# A nanobody against an integration host factor-like domain

The target was an integration host factor-like helix-two turn-helix domain-containing protein from Micrococcales, possibly represented here by a single domain.

Target sequence: MSLPALTAEQRQDAARAAVEARLRRAEVKQAVSEGRMSIGEVLAVARTDEAVAKLRVTTLLECLPGIGPVRAGRLVDELGIAPSRRLRGLGVHQSERLARRCAEGVR

The site was mostly helical, with a few loop residues, and mixed hydrophobic side chains with charged ones. The binder was a nanobody of 117 residues.

Starting nanobody sequence: QVQLVESGGGLVQSGDSLRLSCTASGRTLIYFRAGWYRQAPGKRRELVADISLADKPNYADSVKGRFTISRDNTKDTVYLQMNSLKPEDTAVYYCNAIDVFNRKRYWGKGTQVTVSS

The predicted pose of the binder on its target:
């Protein structure tokens, strides 16, 4: 199934939106890596920002200093979160547990 | 660019309550840390309360238990509920918001709160 029939204006608008979404996700990842946003704050923003909601949980965790793919994977396993889970797919309790666990320091 | 407008200040008696509101326009507050500062005559501006993007509040010791900060991102508004007001709470109260991406700080014009004995 394809999506034909977009006008040139519609294609330009969609491209702008896609760029804006990628820039938003990059800004959030950078803010986490620099300590300007906590994991809990990102999870709160993801409830209303669709671009942020698309981030994978592991991608976000890997923005934390000292956290590589192995430690991020171990953390989501500890919390019962699938490795491919996106922020939008977290339940309220999973989100709270993740935020609390990250605030306590990840080993 | 964001503009912050405070309201709710006034003259009250010791023991009374007031609720301050700070409404943002121009941009949504979803990516801002927001808070309230105050400045009494002859004193430096001091933090009263702030609230994180995840709605985690933080209070100055002098107001803990008496003041409550909250936010409603659907209205782009931050509130400060001030109970058990004392004469030493008399000050101009300023709304403050910090954009987490570029670290730019925005201030409102302030609203006067005067507490008489």
């Amino acid at each position: 199934m394809s999506l034909p029939a977009l006008t040139a204006e519609q294609r330009q608008d969609a491209a702008r939106a896609a760029v804006e979404a990628r820039l938003r996700r990059a800004e959030v990842k950078q803010a986490v890596s620099e300590g300007r946003m906590s994991i809990g704050e990102v999870l709160a923003v993801a409830r209303t920002d669709e671009a942020v909601a698309k981030l994978r949980v592991t991608t976000l965790l890997e923005c934390l200093p000292g956290i590589g793919p192995v430690r991020a994977g171990r953390l989501v396993d500890e919390l019962g979160i699938a490795p491919s889970r996106r922020l939008r797919g977290l339940g309220v309790h999973q989100s709270e547990r993740l935020a609390r666990r990250c605030a306590e320091g990840v080993r | 660019q964001v503009q912050l407008v405070e309201s709710g200040g006034g003259l009250v008696q010791s023991g009374d309550s007031l609720r301050l509101s700070c409404t943002a326009s121009g941009r949504t507050l979803i990516y801002f840390r927001a808070g309230w500062y105050r400045q009494a005559p002859g004193k430096r501006r001091e933090l009263v309360a702030d609230i994180s993007l995840a709605d985690k509040p933080n209070y100055a010791d002098s107001v803990k238990g008496r003041f409550t900060i909250s936010r409603d991102n659907t209205k782009d508004t931050v509130y400060l509920q001030m109970n058990s007001l004392k004469p030493e709470d008399t000050a101009v109260y300023y709304c403050n918001a910090i954009d987490v991406f570029n670290r730019k700080r925005y201030w409102g014009k302030g609203t006067q709160v005067t507490v008489s004995s």

Residues are numbered sequentially along each chain, not by an antibody scheme. All structures and effects on binding were computed, and none was tested experimentally. Each mutant was built from, and compared with, the best design up to that point, called the reference.

## CDR3 and the target's first contact helix

F101W likely made the nanobody a much looser binder than the starting design. In CDR3, F101 had rested against the target's E27, V28 and A31, while its backbone hydrogen-bonded to target R36. The tryptophan mutant could not be placed reliably on the target, so its contacts were unknown. The larger double ring may have been too bulky for this spot, and the mutation was dropped.

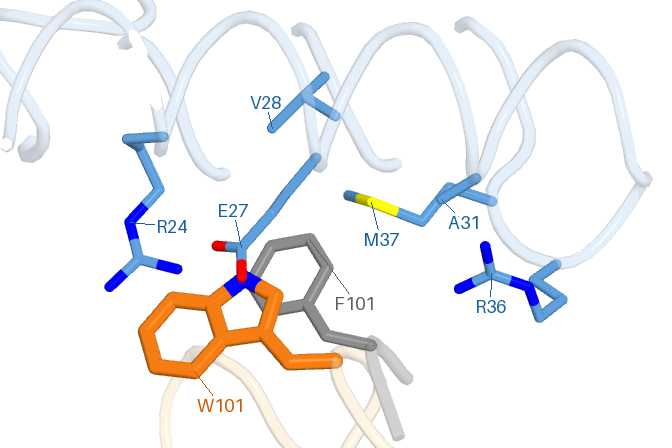
F101W laid onto the earlier pose near target E27, V28, A31 and R36, with the old side chain gray, the new one orange and target residues blue. In every panel, a dashed line is a polar contact in that particular model; a bond that most other predictions lack is treated as absent in the text.

F101L was predicted to enhance affinity. Leucine kept the contacts with target E27 and V28 and the backbone bond to R36, but touched R24 instead of A31. Elsewhere, binder R33 lost a hydrogen bond to the backbone of target R36. A smaller, more flexible hydrophobic group plausibly fitted the helix surface better than a rigid ring. This mutant became the reference.

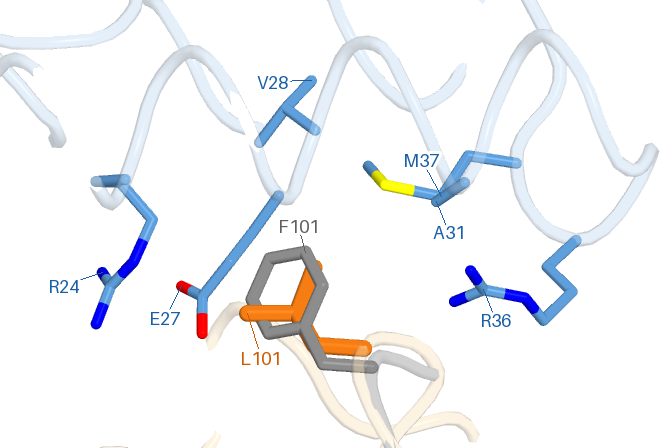
F101L with target R24, E27, V28, A31, R36 and M37.

## CDR2 and CDR1 along the neighboring helix

For L53K, the predicted call was sharply reduced binding. L53, in CDR2, had lain against target E41, and no dependable complex emerged with lysine. Although a positive charge beside a glutamate looks attractive, leucine had probably been covering the hydrocarbon stem of E41, where a charged group would be costly to bury. Leucine stayed.

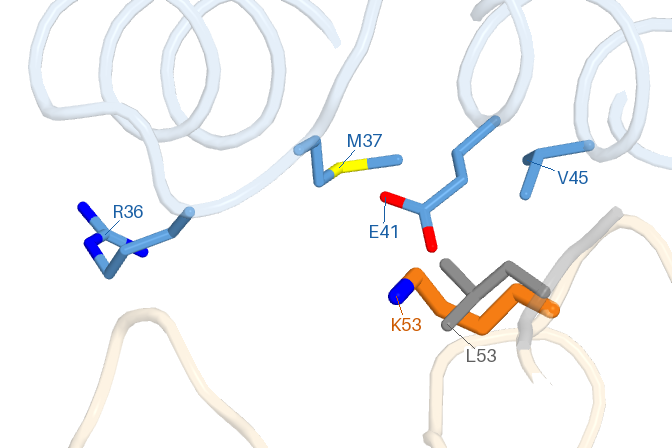
L53K overlaid on the earlier pose beside target M37, E41 and V45.

Judged against the reference, the modeled hold of I30T+Y31F was neither firmer nor looser. In CDR1, I30 had only grazed target V45, T48 and D49, and threonine settled against V45. Y31 had touched target R24, V28, M37 and V45 and hydrogen-bonded to D49. Phenylalanine, lacking the hydroxyl, lost that bond but kept the other contacts and added target V52. Binder L101 also lost touch with target R24. The ring seemed to matter more than its hydroxyl, though the paired mutations could have offset each other. Neither was kept.

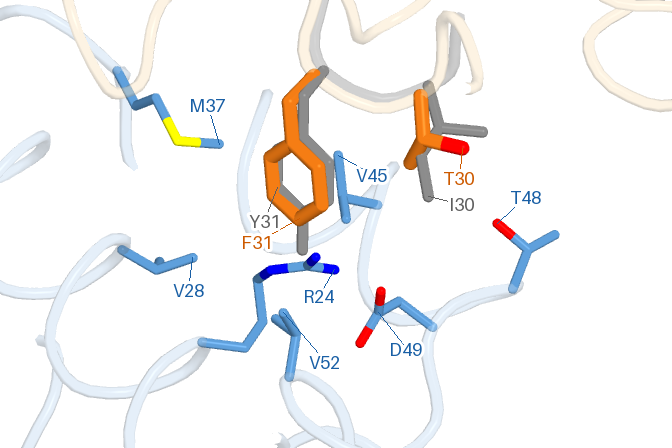
I30T+Y31F among target R24, V28, M37, V45, T48, D49 and V52.

## The base of CDR3

For D99N, the predicted binding verdict was favorable. Neither aspartate nor asparagine at this CDR3 position made steady contact with the target, and the only change at the interface was that binder L101 no longer touched target R24. The contacts did not explain the gain. Removing a negative charge may have steadied the loop or eased its approach to a site rich in acidic residues. D99N joined F101L in the reference.

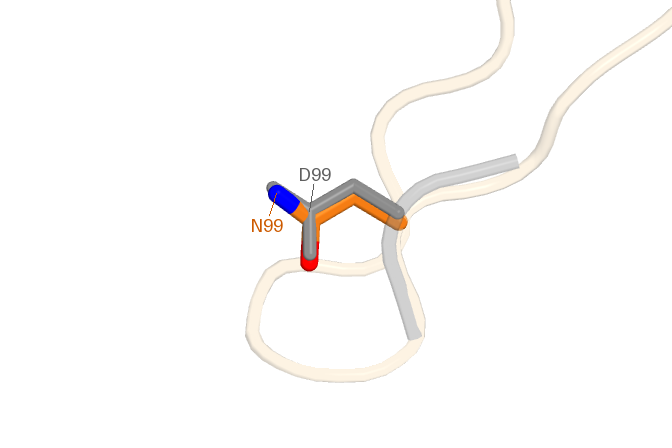
D99N, with no target residue near enough to be drawn.

## CDR1 against the charged and hydrophobic patches

Carrying R33L, the nanobody was probably a far weaker binder than the reference. Binder R33 had formed a salt bridge with target E41, and the leucine mutant yielded no trustworthy arrangement of the two proteins. Leucine has neither the reach nor the charge to pair with a carboxylate, which could account for the loss. Arginine was retained.

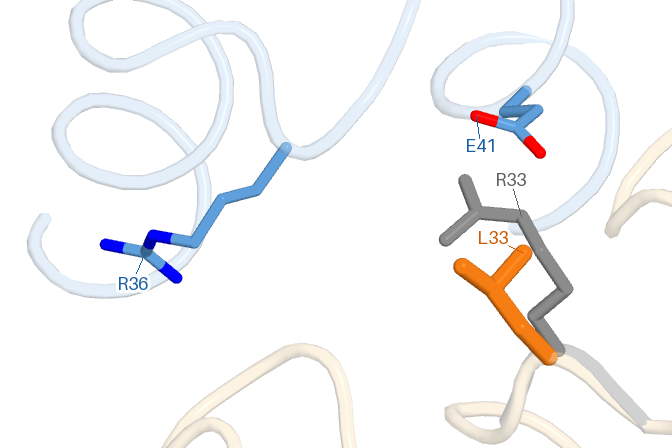
R33L superimposed on the earlier pose near target R36 and E41.

Y31S likely loosened binding greatly. Binder Y31 had spanned target R24, V28, M37 and V45 and bonded to D49, whereas with serine the binding mode became uncertain. Serine has a hydroxyl too, but is much too short to cover that surface. Together with the tolerated phenylalanine, this suggested that the large hydrophobic ring was the important feature. Tyrosine remained.

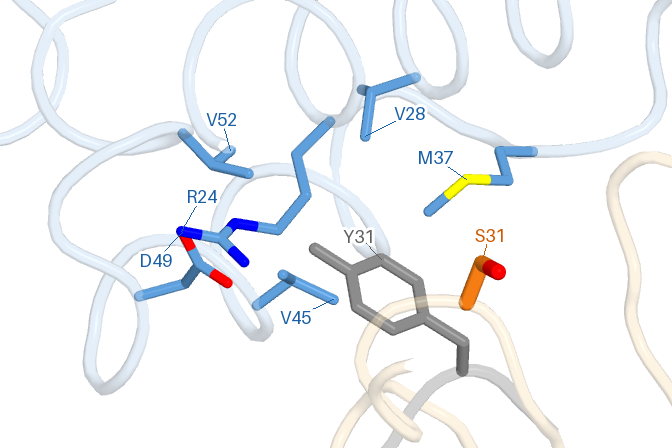
Y31S with target R24, V28, M37, V45, D49 and V52.

## CDR3 around the target's R36 loop

R103Y was predicted to lower affinity severely. Binder R103 had made a salt bridge with target E34 and leaned against target R36, despite their like charges. The tyrosine mutant had no well-defined position on the target. Either the missing salt bridge or the stiff, bulky ring could have been responsible, and this mutant alone could not distinguish them. It was set aside.

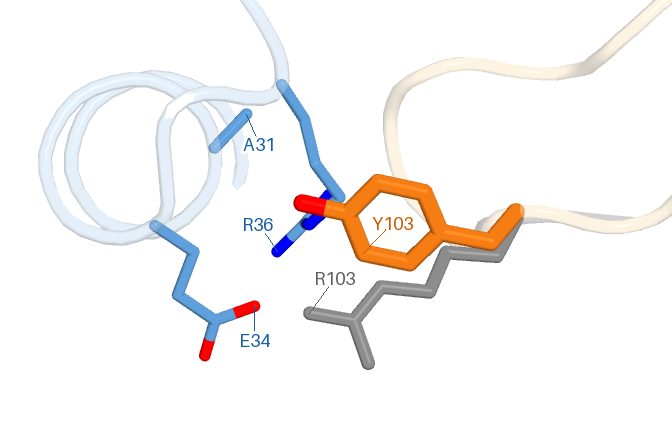
R103Y laid onto the earlier pose near target A31, E34 and R36.

The computed call on L101E was a steep reduction in binding. Binder L101 had been touching target E27 and V28, with its backbone bonded to R36, and glutamate left the complex unresolved. A carboxylate here would presumably face both the like charge of E27 and the nonpolar V28, a poor exchange for leucine. The reference was unchanged.

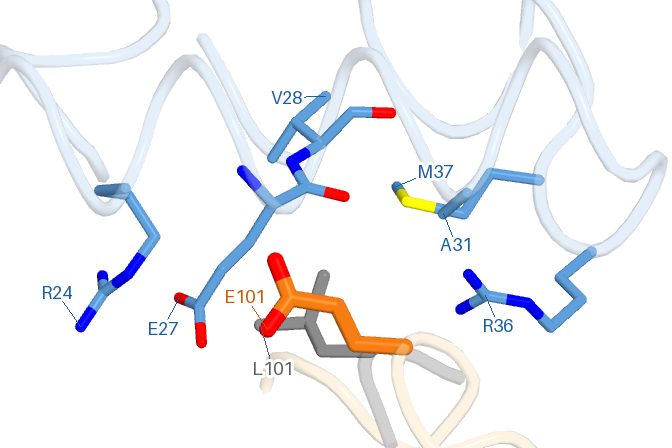
L101E overlaid on the earlier pose among target R24, E27, V28 and R36.

## The rim of the interface

With I30M, the predicted grip on the target was about the same as the reference's. Methionine touched target V45 just as isoleucine had, and binder L101 regained contact with target R24. Since threonine had also been tolerated, albeit alongside Y31F, binder position 30 appeared to be an undemanding edge position. Isoleucine was kept.

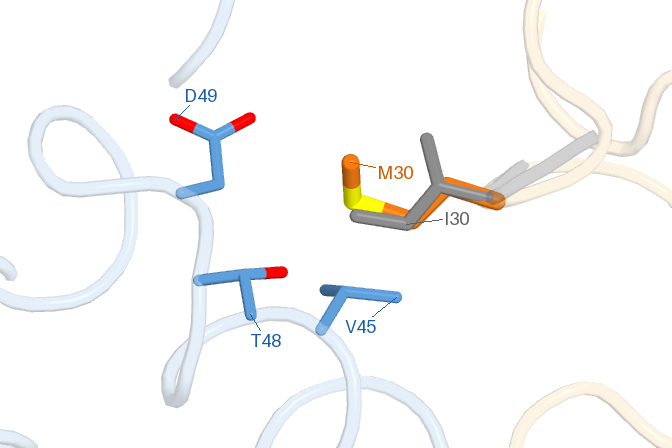
I30M beside target V45, T48 and D49.

R103Q drew a neutral binding prediction. Glutamine still lay against target R36, but both the salt bridge to E34 and the close like-charge pairing with R36 disappeared. Binder S52 also lost its contact with target E41. The lost attraction and the relieved repulsion may have roughly canceled. The salt bridge therefore looked dispensable, making ring bulk the likelier problem with R103Y. The mutation was not carried forward.

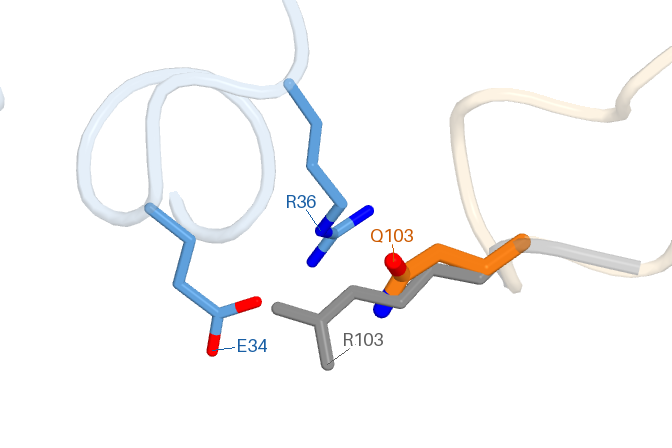
R103Q next to target E34 and R36.

## CDR2 and the end of CDR1

Carrying A34L+S52N, the nanobody was probably a stronger binder than the reference. Binder position 34, at the end of CDR1, had no steady target contact as either alanine or leucine. In CDR2, N52 touched target E41 as serine had, while binder I30 lost contact with target V45. These contacts offered no clear explanation. Leucine might have filled space within the nanobody, or asparagine might have fitted E41 better, but neither was tested alone. Both entered the reference.

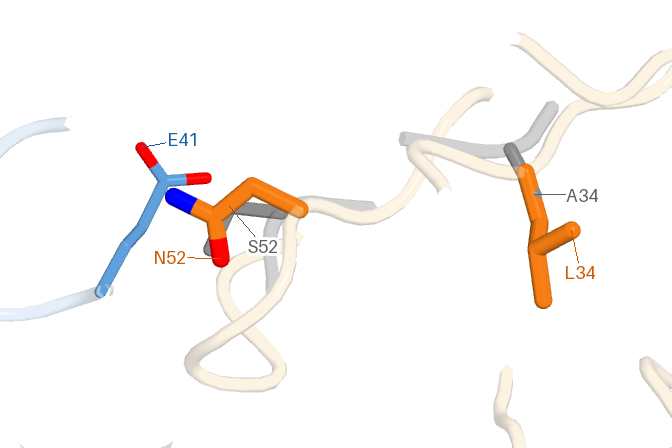
A34L+S52N with target E41.

## Side chains facing the two helices

L101D likely left the nanobody a far looser binder. The contacts of binder L101 with target E27, V28 and R36 gave way to a complex that could not be modeled with confidence. Aspartate resembles leucine in size and branching, so the result pointed to chemistry: like glutamate, it brought negative charge to a partly hydrophobic surface beside E27. It was discarded.

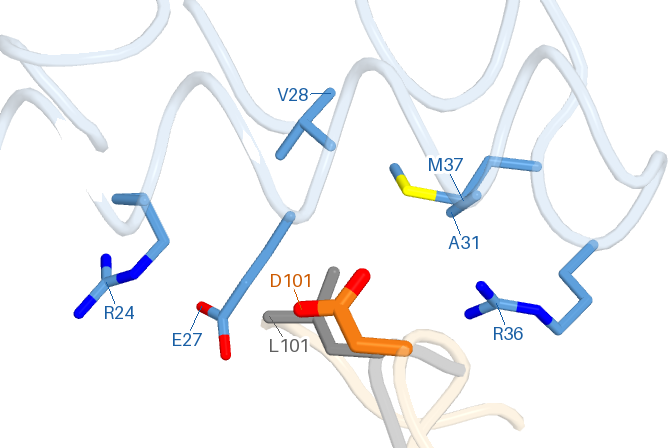
L101D superimposed on the earlier pose near target R24, E27, V28 and R36.

L53F was predicted to be strongly affinity-lowering. In this reference, binder L53 touched target E41 and V45 and made a backbone hydrogen bond to E41. Phenylalanine still met E41 and reached M37, but lost V45 and the hydrogen bond. Binder A54 also came away from E41, although binder I30 regained target V45. The ring seemed to displace CDR2. Taken with L53K, this suggested that the position needed leucine's shape as well as its nonpolar character, and L53 stayed.

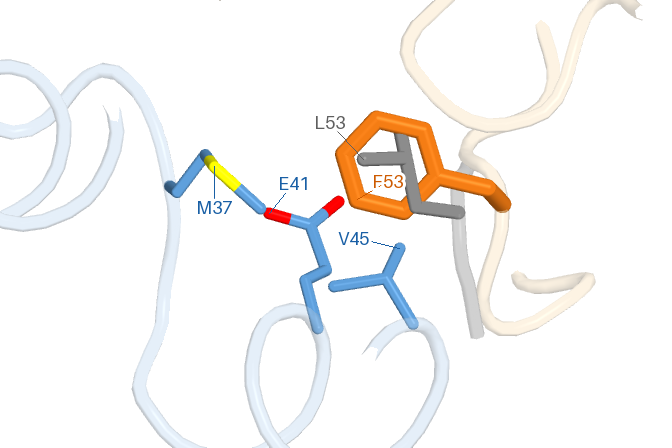
L53F with target M37, E41 and V45.

## The outer parts of CDR2 and CDR3

For K56E+R103S, the predicted call was essentially no change in binding. Binder position 56, in CDR2, made no steady target contact with either charge. S103 only brushed target R36, losing both the salt bridge to E34 and the like-charge pairing, while binder L101 picked up target R24. Although two mutations were involved, the result agreed with R103Q that arginine was not essential. Neither was adopted.

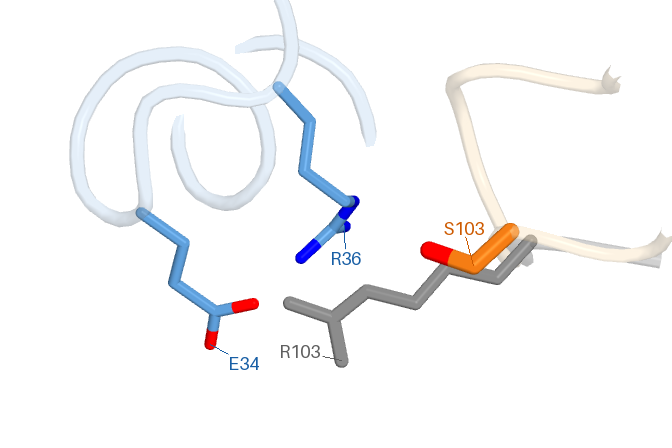
R103S, from the mutant K56E+R103S, near target E34 and R36.

## CDR3 over the target's V28

The modeled hold of L101Q was much looser than the reference's. Where binder L101 had met target E27 and V28 and bonded through its backbone to R36, glutamine gave no credible docking arrangement. Because glutamine is uncharged, repulsion from E27 could not explain all the polar substitutions here. Loss of hydrophobic contact was the more plausible common cause, and leucine was retained.

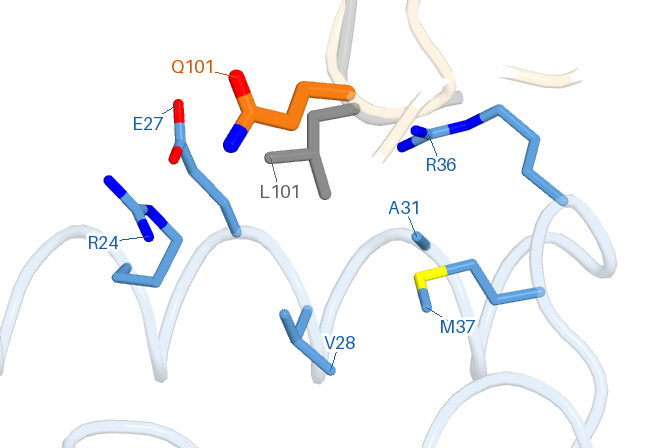
L101Q laid onto the earlier pose among target R24, E27, V28 and R36.

## The CDR2 turn

For D55G, the computed binding verdict was neutral. Neither aspartate nor glycine at this binder position touched the target steadily. Elsewhere, binder R27 came close to the like charge of target R24, with no evident net cost. The aspartate side chain seemed to contribute little, and the reference stood.

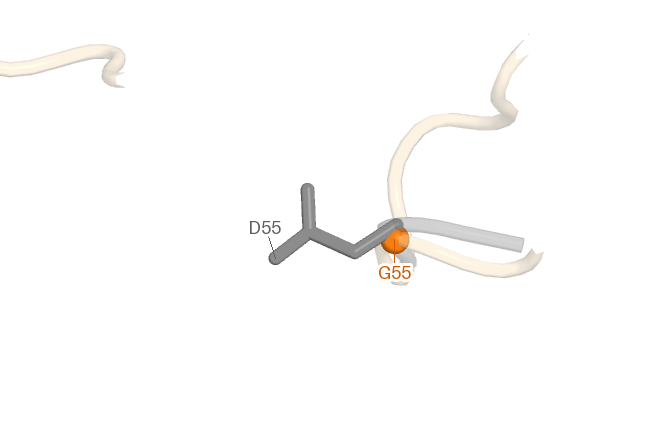
D55G, with no target residue close enough to be shown.

## What this target wants from a binder

The best design was A34L+S52N+D99N+F101L. It was predicted to bind far better than the starting nanobody, and its interface was modeled with confidence.

Final nanobody sequence: QVQLVESGGGLVQSGDSLRLSCTASGRTLIYFRLGWYRQAPGKRRELVADINLADKPNYADSVKGRFTISRDNTKDTVYLQMNSLKPEDTAVYYCNAINVLNRKRYWGKGTQVTVSS

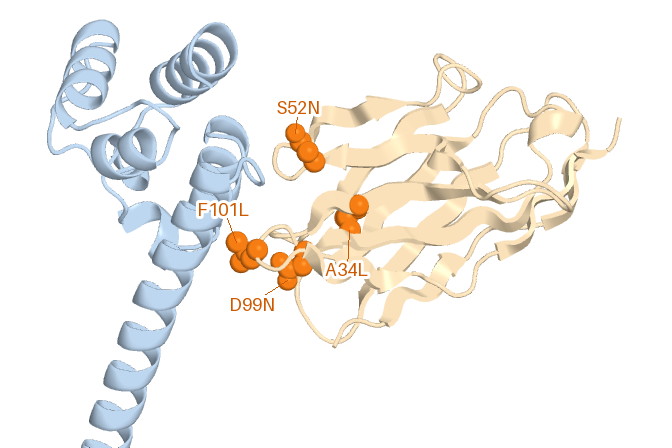
The whole final complex, with the target pale blue, the binder pale orange and the side chains that differ from the start as orange spheres.

The predictions favored an interface carried by three largely hydrophobic binder side chains. Position 31 needed an aromatic ring across target R24, V28, M37 and V45. Position 53 did best with leucine against target E41 and V45, and position 101 with leucine against target E27 and V28. Backbone hydrogen bonds accompanied them, from binder V100 and L101 to target R36 and from binder L53 to target E41.

The models also favored keeping binder R33, although its salt bridge to target E41 was not among the final design's contacts. They preferred asparagine to aspartate at binder position 99, and supported L34 and N52 as a pair, for reasons the contacts left open. Binder positions 30, 55 and 56 tolerated the substitutions tried, and position 103 accepted polar, non-aromatic residues with or without a charge.

The predictions argued against tryptophan or polar and acidic residues at binder position 101, lysine or phenylalanine at 53, serine at 31, leucine at 33 and tyrosine at 103. Overall, they favored closely fitting nonpolar side chains over added bulk or added charge at the center of the site.